Editing a nanobody against a Xanthomonadales blue copper domain protein

The target is a blue (type 1) copper domain-containing protein from Xanthomonadales: MRFAPLLILLACALPYAAQAAEHEVIVGADGQNAYSPNLLKISAGDTVTFRQVGGFHNVSSSPGAVTTFRCGPGGCDGVGAGNGDPGGGTWQQSVMFPDAGTANYLCDVHGQSMSGTIIVNPVPVTLQSFDID

Starting nanobody, numbered sequentially rather than by an antibody scheme: DVQLVESGGGLVQPGGSLRLSCAASGDTTNIRGHGWYRQAPGKQRELVATIDFLGGIDYADSVKGRFTISRDNAKNTVYLQMNSLRPEDTAVYYCNAIKRISPRRYTEYWGQGTLVTVSS

In silico complex, binder last:
Amino acid sequence: MRFAPLLILLACALPYAAQAAEHEVIVGADGQNAYSPNLLKISAGDTVTFRQVGGFHNVSSSPGAVTTFRCGPGGCDGVGAGNGDPGGGTWQQSVMFPDAGTANYLCDVHGQSMSGTIIVNPVPVTLQSFDID
Amino acid sequence: DVQLVESGGGLVQPGGSLRLSCAASGDTTNIRGHGWYRQAPGKQRELVATIDFLGGIDYADSVKGRFTISRDNAKNTVYLQMNSLRPEDTAVYYCNAIKRISPRRYTEYWGQGTLVTVSS
């Protein structure tokens, strides 16, 4: 897996692993070709879970995204035997965002009419003071 | 390309049933899924049901337990069995097919729609 959150490295037994937050983006809510929210602000080290509730979709990072991902019902590209092709049904996949920057993404079926943005902010100064080697 | 033709719509009493068909023709290779959608007058088109090529199925909450999507691969046809119909199910019903045209590029094909009217 390219993103082993685990690793958090475990690092893990440390008293304050910067507590990585978890966020959710709903895929296909209300039968619409949309992500909810379609703009999400997170901190470096956080995880976003994409959860499809309807339609035929995936999440596919656009060129230049700070974290590369492509995820669907069969998993994520580059993660084990995962395949990020779009599909139907309900599914969820999680992506960790280790680096600050912007990740635009879209559905491979619906293109730019179904797109989202994740803005990854640097870890706040206080948390940086507790960073683990 | 792919052409889709819906059929089976009509006028039915509340509590009745209809079966819609969506026949696909043309180059049906690499179809990865189908959906049924509906659009009532003055409303946005809404998803009703999906079926993917691996058999994954999903339904809108408003139709769960009443509608069933299925596929006959030999006939290149997708069905929507609609039972216990209600006046709020009145709409033009559309099917689509999702075709993979390259590893990261997909396209949708749509039928022209079939009208379902549920009225006493």

None of these binders has been made or assayed, so every structure and binding effect here is a prediction.

1. G33E, in the binder's CDR1, makes the modelled interaction weaker. Glycine only grazes target F56, whereas glutamate rests against the ring, and binder R104 gains a salt bridge to target D77. However, binder T50 leaves target G55, and hydrogen bonds disappear between binder D52 and the target G88 backbone and between the binder P103 backbone and target R70. The starting design remains the current lead.

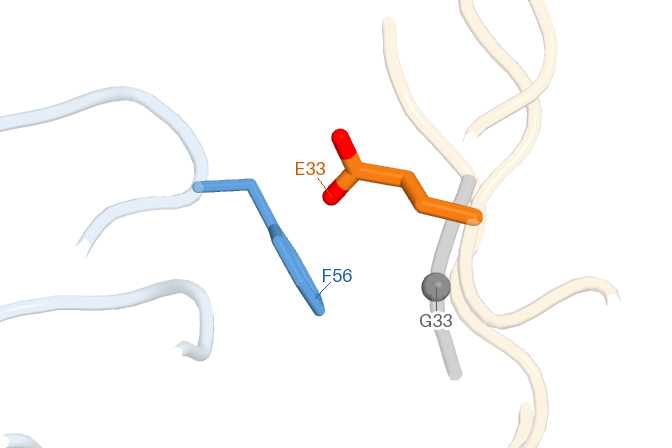
Binder edit G33E beside target F56, with the old residue in gray, the new one in orange and the target in blue. In every panel, a dashed line is a polar contact in that particular model; the discussion ignores those that don't recur across predictions.

2. G33D/S102G is predicted to be beneficial and becomes the current lead. Binder D33 lies against target F56, while CDR3 position 102 has no lasting target contact as serine or glycine. The surrounding gains and losses seen with G33E recur, but the framework now joins in: the binder R45 backbone hydrogen-bonds to target Q32, and binder L47 pairs backbone to backbone with target G31. These bonds may explain the difference, though this variant cannot assign credit to either edit.

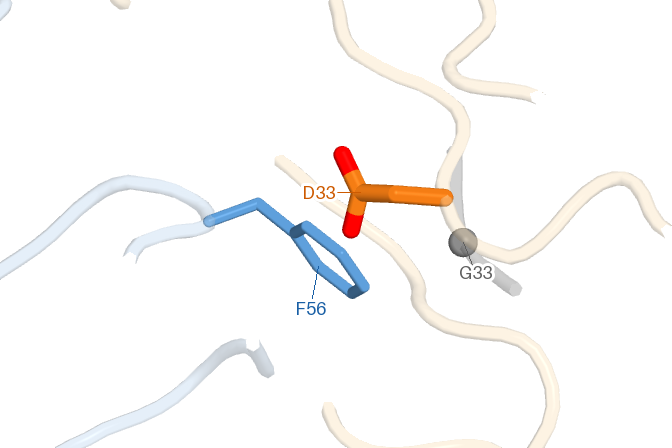
Binder edit G33D beside target F56.

3. With D33G/Y106P, the modelled interaction gets much weaker, and no reliable bound arrangement emerges. The edits remove the side chain touching target F56 and the CDR3 tyrosine that lies across target P86, D108 and V109. Proline lacks that broad aromatic face and also restricts the loop backbone, so either effect could contribute.

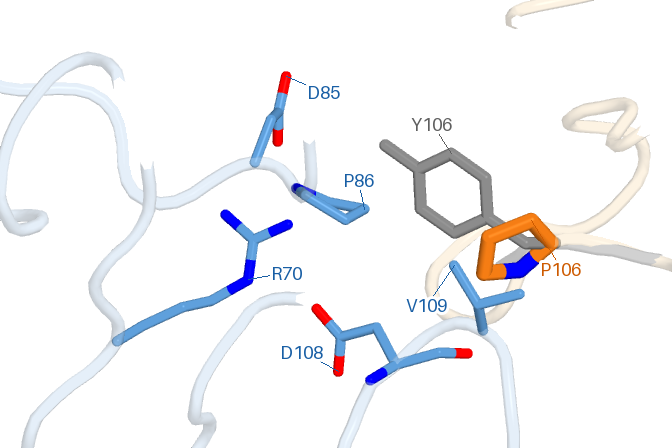
Binder edit Y106P, superimposed on the earlier design's pose, with target R70, D85, P86, D108 and V109.

4. D33L/Y106N is predicted to be strongly deleterious. The binder cannot be placed with confidence, so its new contacts are unknown. Leucine might seem a natural partner for target F56, but any such benefit fails to rescue a variant that also puts a small, polar asparagine where the tyrosine covers target P86 and V109.

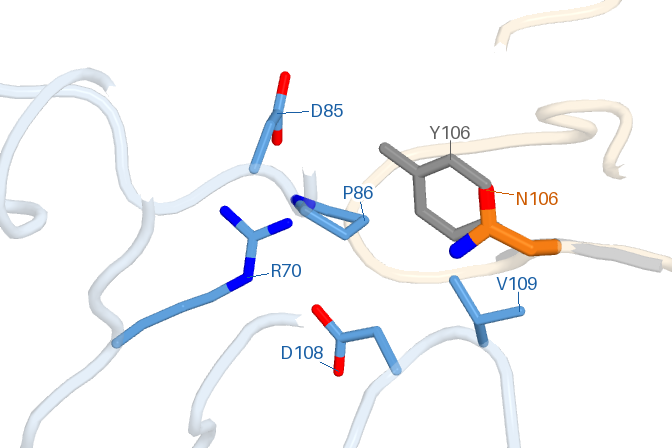
Binder edit Y106N, overlaid on the earlier design's pose, with target R70, D85, P86, D108 and V109.

5. D33L/E108R greatly weakens the modelled interaction. The docking is uncertain even though binder Y106 is intact. In the current lead, CDR3 residue E108 touches target V109 and hydrogen-bonds to target H110. Arginine is longer, oppositely charged and a donor rather than an acceptor, so it may not preserve that bond. The leucine replacing binder D33 could also be responsible.

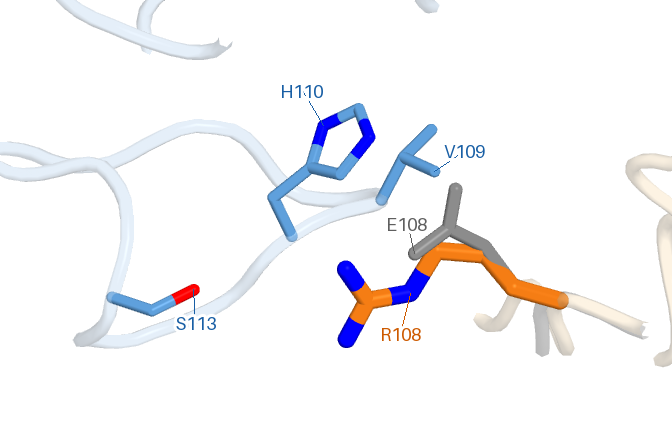
Binder edit E108R with target V109, H110 and S113.

6. D33E alone is predicted to be highly deleterious. Both acids sit against target F56, and the contacts do not explain the drop. Since the charge is unchanged and G33E also fares poorly, a reasonable inference is that glutamate's extra methylene fits this spot badly.

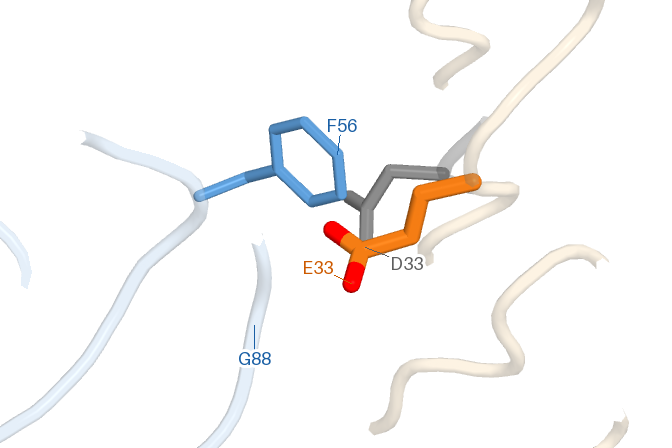
Binder edit D33E with target F56 and G88.

7. The CDR3 pair I98F/Y106I makes the modelled interaction far weaker, leaving no trustworthy pose. In the current lead, binder I98 touches both target F56 and V109, and binder Y106 also leans on that valine. Exchanging aromatic and branched side chains keeps the region hydrophobic, which suggests that shape matters too, at one or both positions.

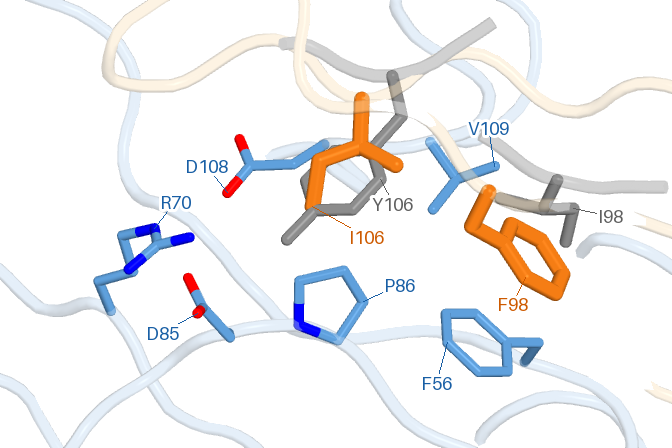
Binder edits I98F/Y106I with target F56, R70, D85, P86, D108 and V109.

8. D58S, in CDR2, strengthens the modelled interaction and is carried forward. Aspartate only skims target V53, G54 and G55, while serine hydrogen-bonds to the target G55 backbone and touches target G89. Binder T50 also returns to target G55, and binder D52 recovers its bond to the target G88 backbone. These glycine-rich loops offer mostly backbone, which probably accommodates a small neutral hydroxyl more easily than a carboxylate that is costly to strip of water.

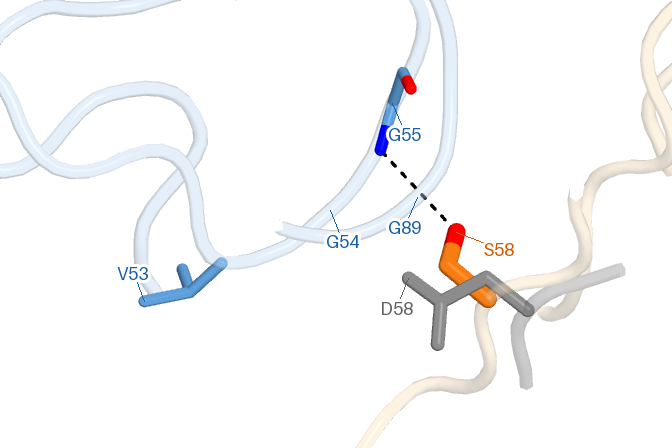
Binder edit D58S with target V53, G54, G55 and G89.

9. For D33S/Y106M, the prediction is strongly deleterious. Binder S33 still meets target F56, and binder M106 keeps target P86 and V109 but loses target D108. Binder D52 also loses its bond to target G88. A new salt bridge from binder R100 to target D85 and contact between binder E108 and target V109 do not compensate. A flexible methionine may be a poor substitute for a flat ring, though the serine could share the blame.

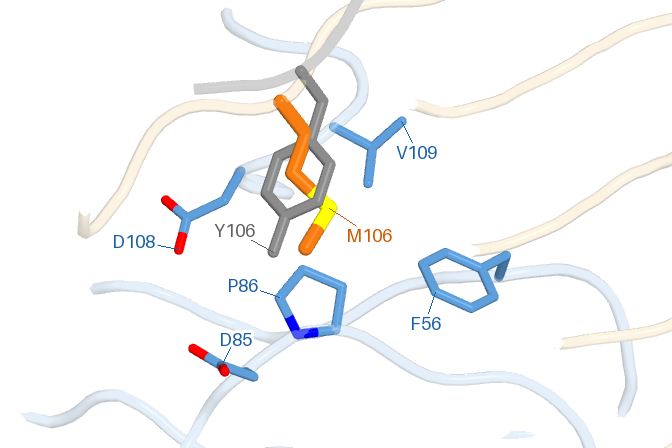
Binder edit Y106M with target F56, D85, P86, D108 and V109.

10. S58H/Y106M leaves the modelled interaction much weaker, with the binding geometry unresolved. The variant gives up both the tyrosine ring and the serine that bonds to target G55. Histidine may be too bulky so close to the target backbone, but its effect cannot be separated from the methionine's.

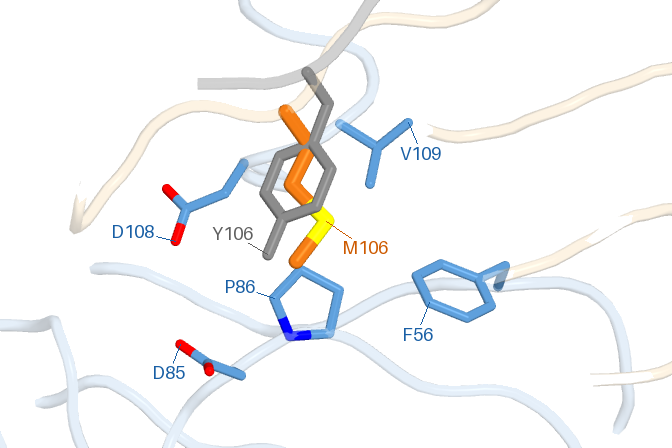
Binder edit Y106M among target F56, D85, P86, D108 and V109.

11. D52Y/Y106K is predicted to be severely deleterious, and it yields no dependable complex. In the current lead, CDR2 residue D52 nestles against target F56 and G88 and hydrogen-bonds to the latter's backbone. A large tyrosine is unlikely to reproduce that geometry, while lysine at binder position 106 would bring a charge toward nonpolar target P86 and V109.

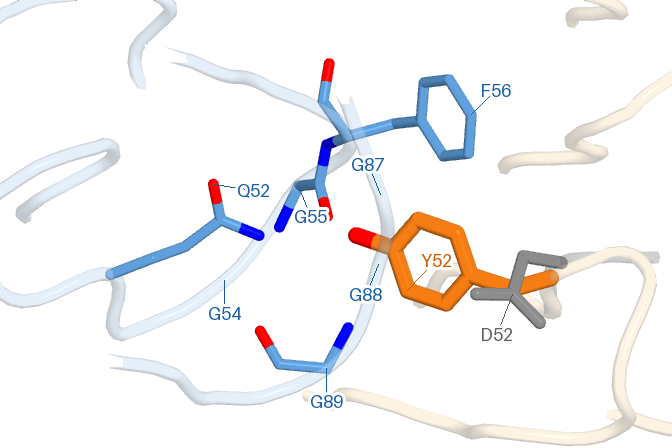
Binder edit D52Y, placed on the earlier design's pose, with target Q52, G54 to F56 and G87 to G89.

12. With G56N/R100K, the modelled interaction gets stronger, and both edits enter the current lead. In CDR3, R100 hardly reaches target D85, but K100 forms a salt bridge with it. In CDR2, position 56 goes from no persistent contact to brushing target G88 and G89. The salt bridge is the more obvious chemical gain, although neither edit is tried alone.

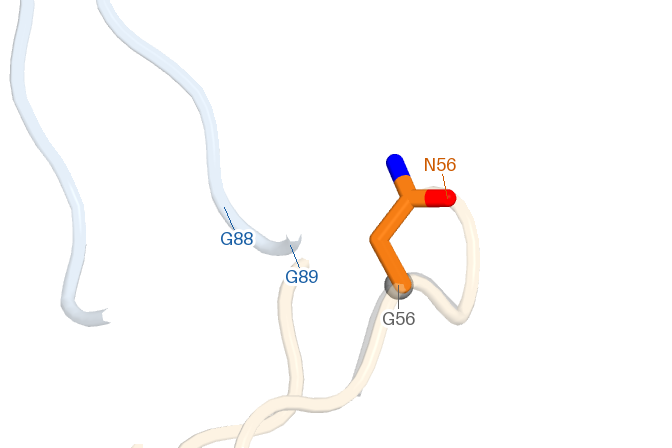
Binder edit G56N with target G88 and G89.

13. N56D/R104H is predicted to be neutral, so the current lead stays. Binder position 56 remains at the fringe of target G88 and G89. In CDR3, R104 forms a salt bridge with target D77 but also presses against the like-charged target R70. Histidine gives up the bridge, keeps the R70 contact and adds a hydrogen bond to it. Lost attraction and relieved repulsion may roughly cancel.

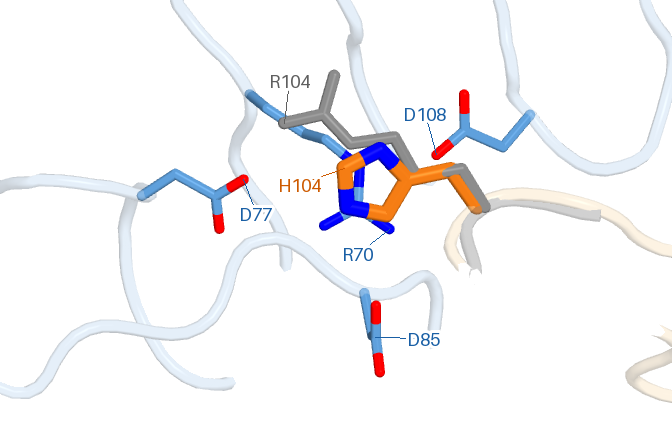
Binder edit R104H with target R70, D77, D85 and D108.

14. S58N/Y106F weakens the modelled interaction. Binder F106 retains the tyrosine's partners and adds target D85. Asparagine at binder position 58 shifts the hydrogen bond from the backbone of target G55 to that of V53, and binder T50 loses touch with target G55. The cost could come from this CDR2 rearrangement, the missing tyrosine hydroxyl, or both.

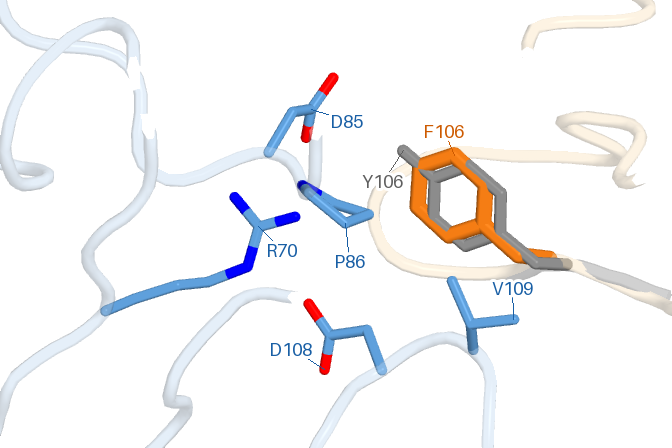
Binder edit Y106F with target R70, D85, P86, D108 and V109.

15. D33N/N56Y leaves the modelled interaction about the same and is not kept. Binder N33 rests on target F56 as aspartate does, hinting that size matters more than charge there. Even a tyrosine at binder position 56 makes only glancing contact with target G88 and G89.

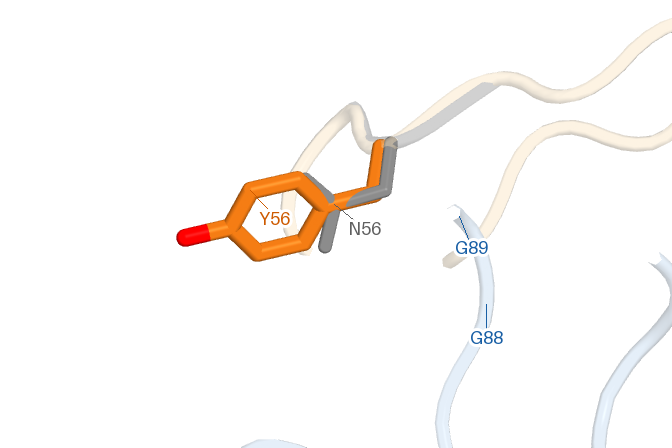
Binder edit N56Y with target G88 and G89.

The best design overall is variant 12, which carries G33D/G56N/D58S/R100K/S102G. Its interface is confidently modelled, and its predicted interaction is far stronger than the starting nanobody's.

Final sequence: DVQLVESGGGLVQPGGSLRLSCAASGDTTNIRDHGWYRQAPGKQRELVATIDFLGNISYADSVKGRFTISRDNAKNTVYLQMNSLRPEDTAVYYCNAIKKIGPRRYTEYWGQGTLVTVSS

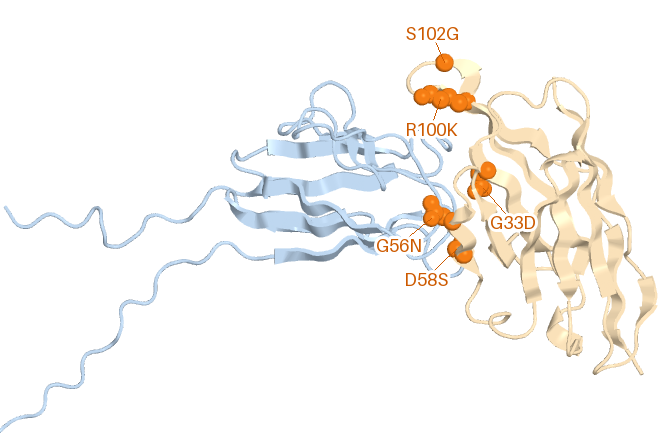
The whole final complex, with the target in pale blue, the binder in pale orange and side chains that differ from the start as orange spheres.

The predictions favor a binder that surrounds target F56, here with R32, D33, D52 and I98. Position 33 suits a short aspartate or, apparently, asparagine. Against the target's glycine-rich loops, they favor compact polar side chains, with binder T50 making close contact and D52 and S58 bonding to backbone. The framework adds backbone hydrogen bonds through R45 and L47.

In CDR3, the favored arrangement lays Y106 across target P86, D108 and V109, pairs K100 with target D85, and bonds E108 to target H110. Binder positions 56 and 104 look more tolerant. The predictions argue against glutamate at binder position 33 and aspartate at 58. Less certainly, because those edits come in pairs, they also discourage extra bulk at 52, 58 or 98 and charge reversal at 108. The same caveat applies to binder Y106, but every variant lacking an aromatic ring there is predicted to bind far more weakly, so tyrosine is the safest choice.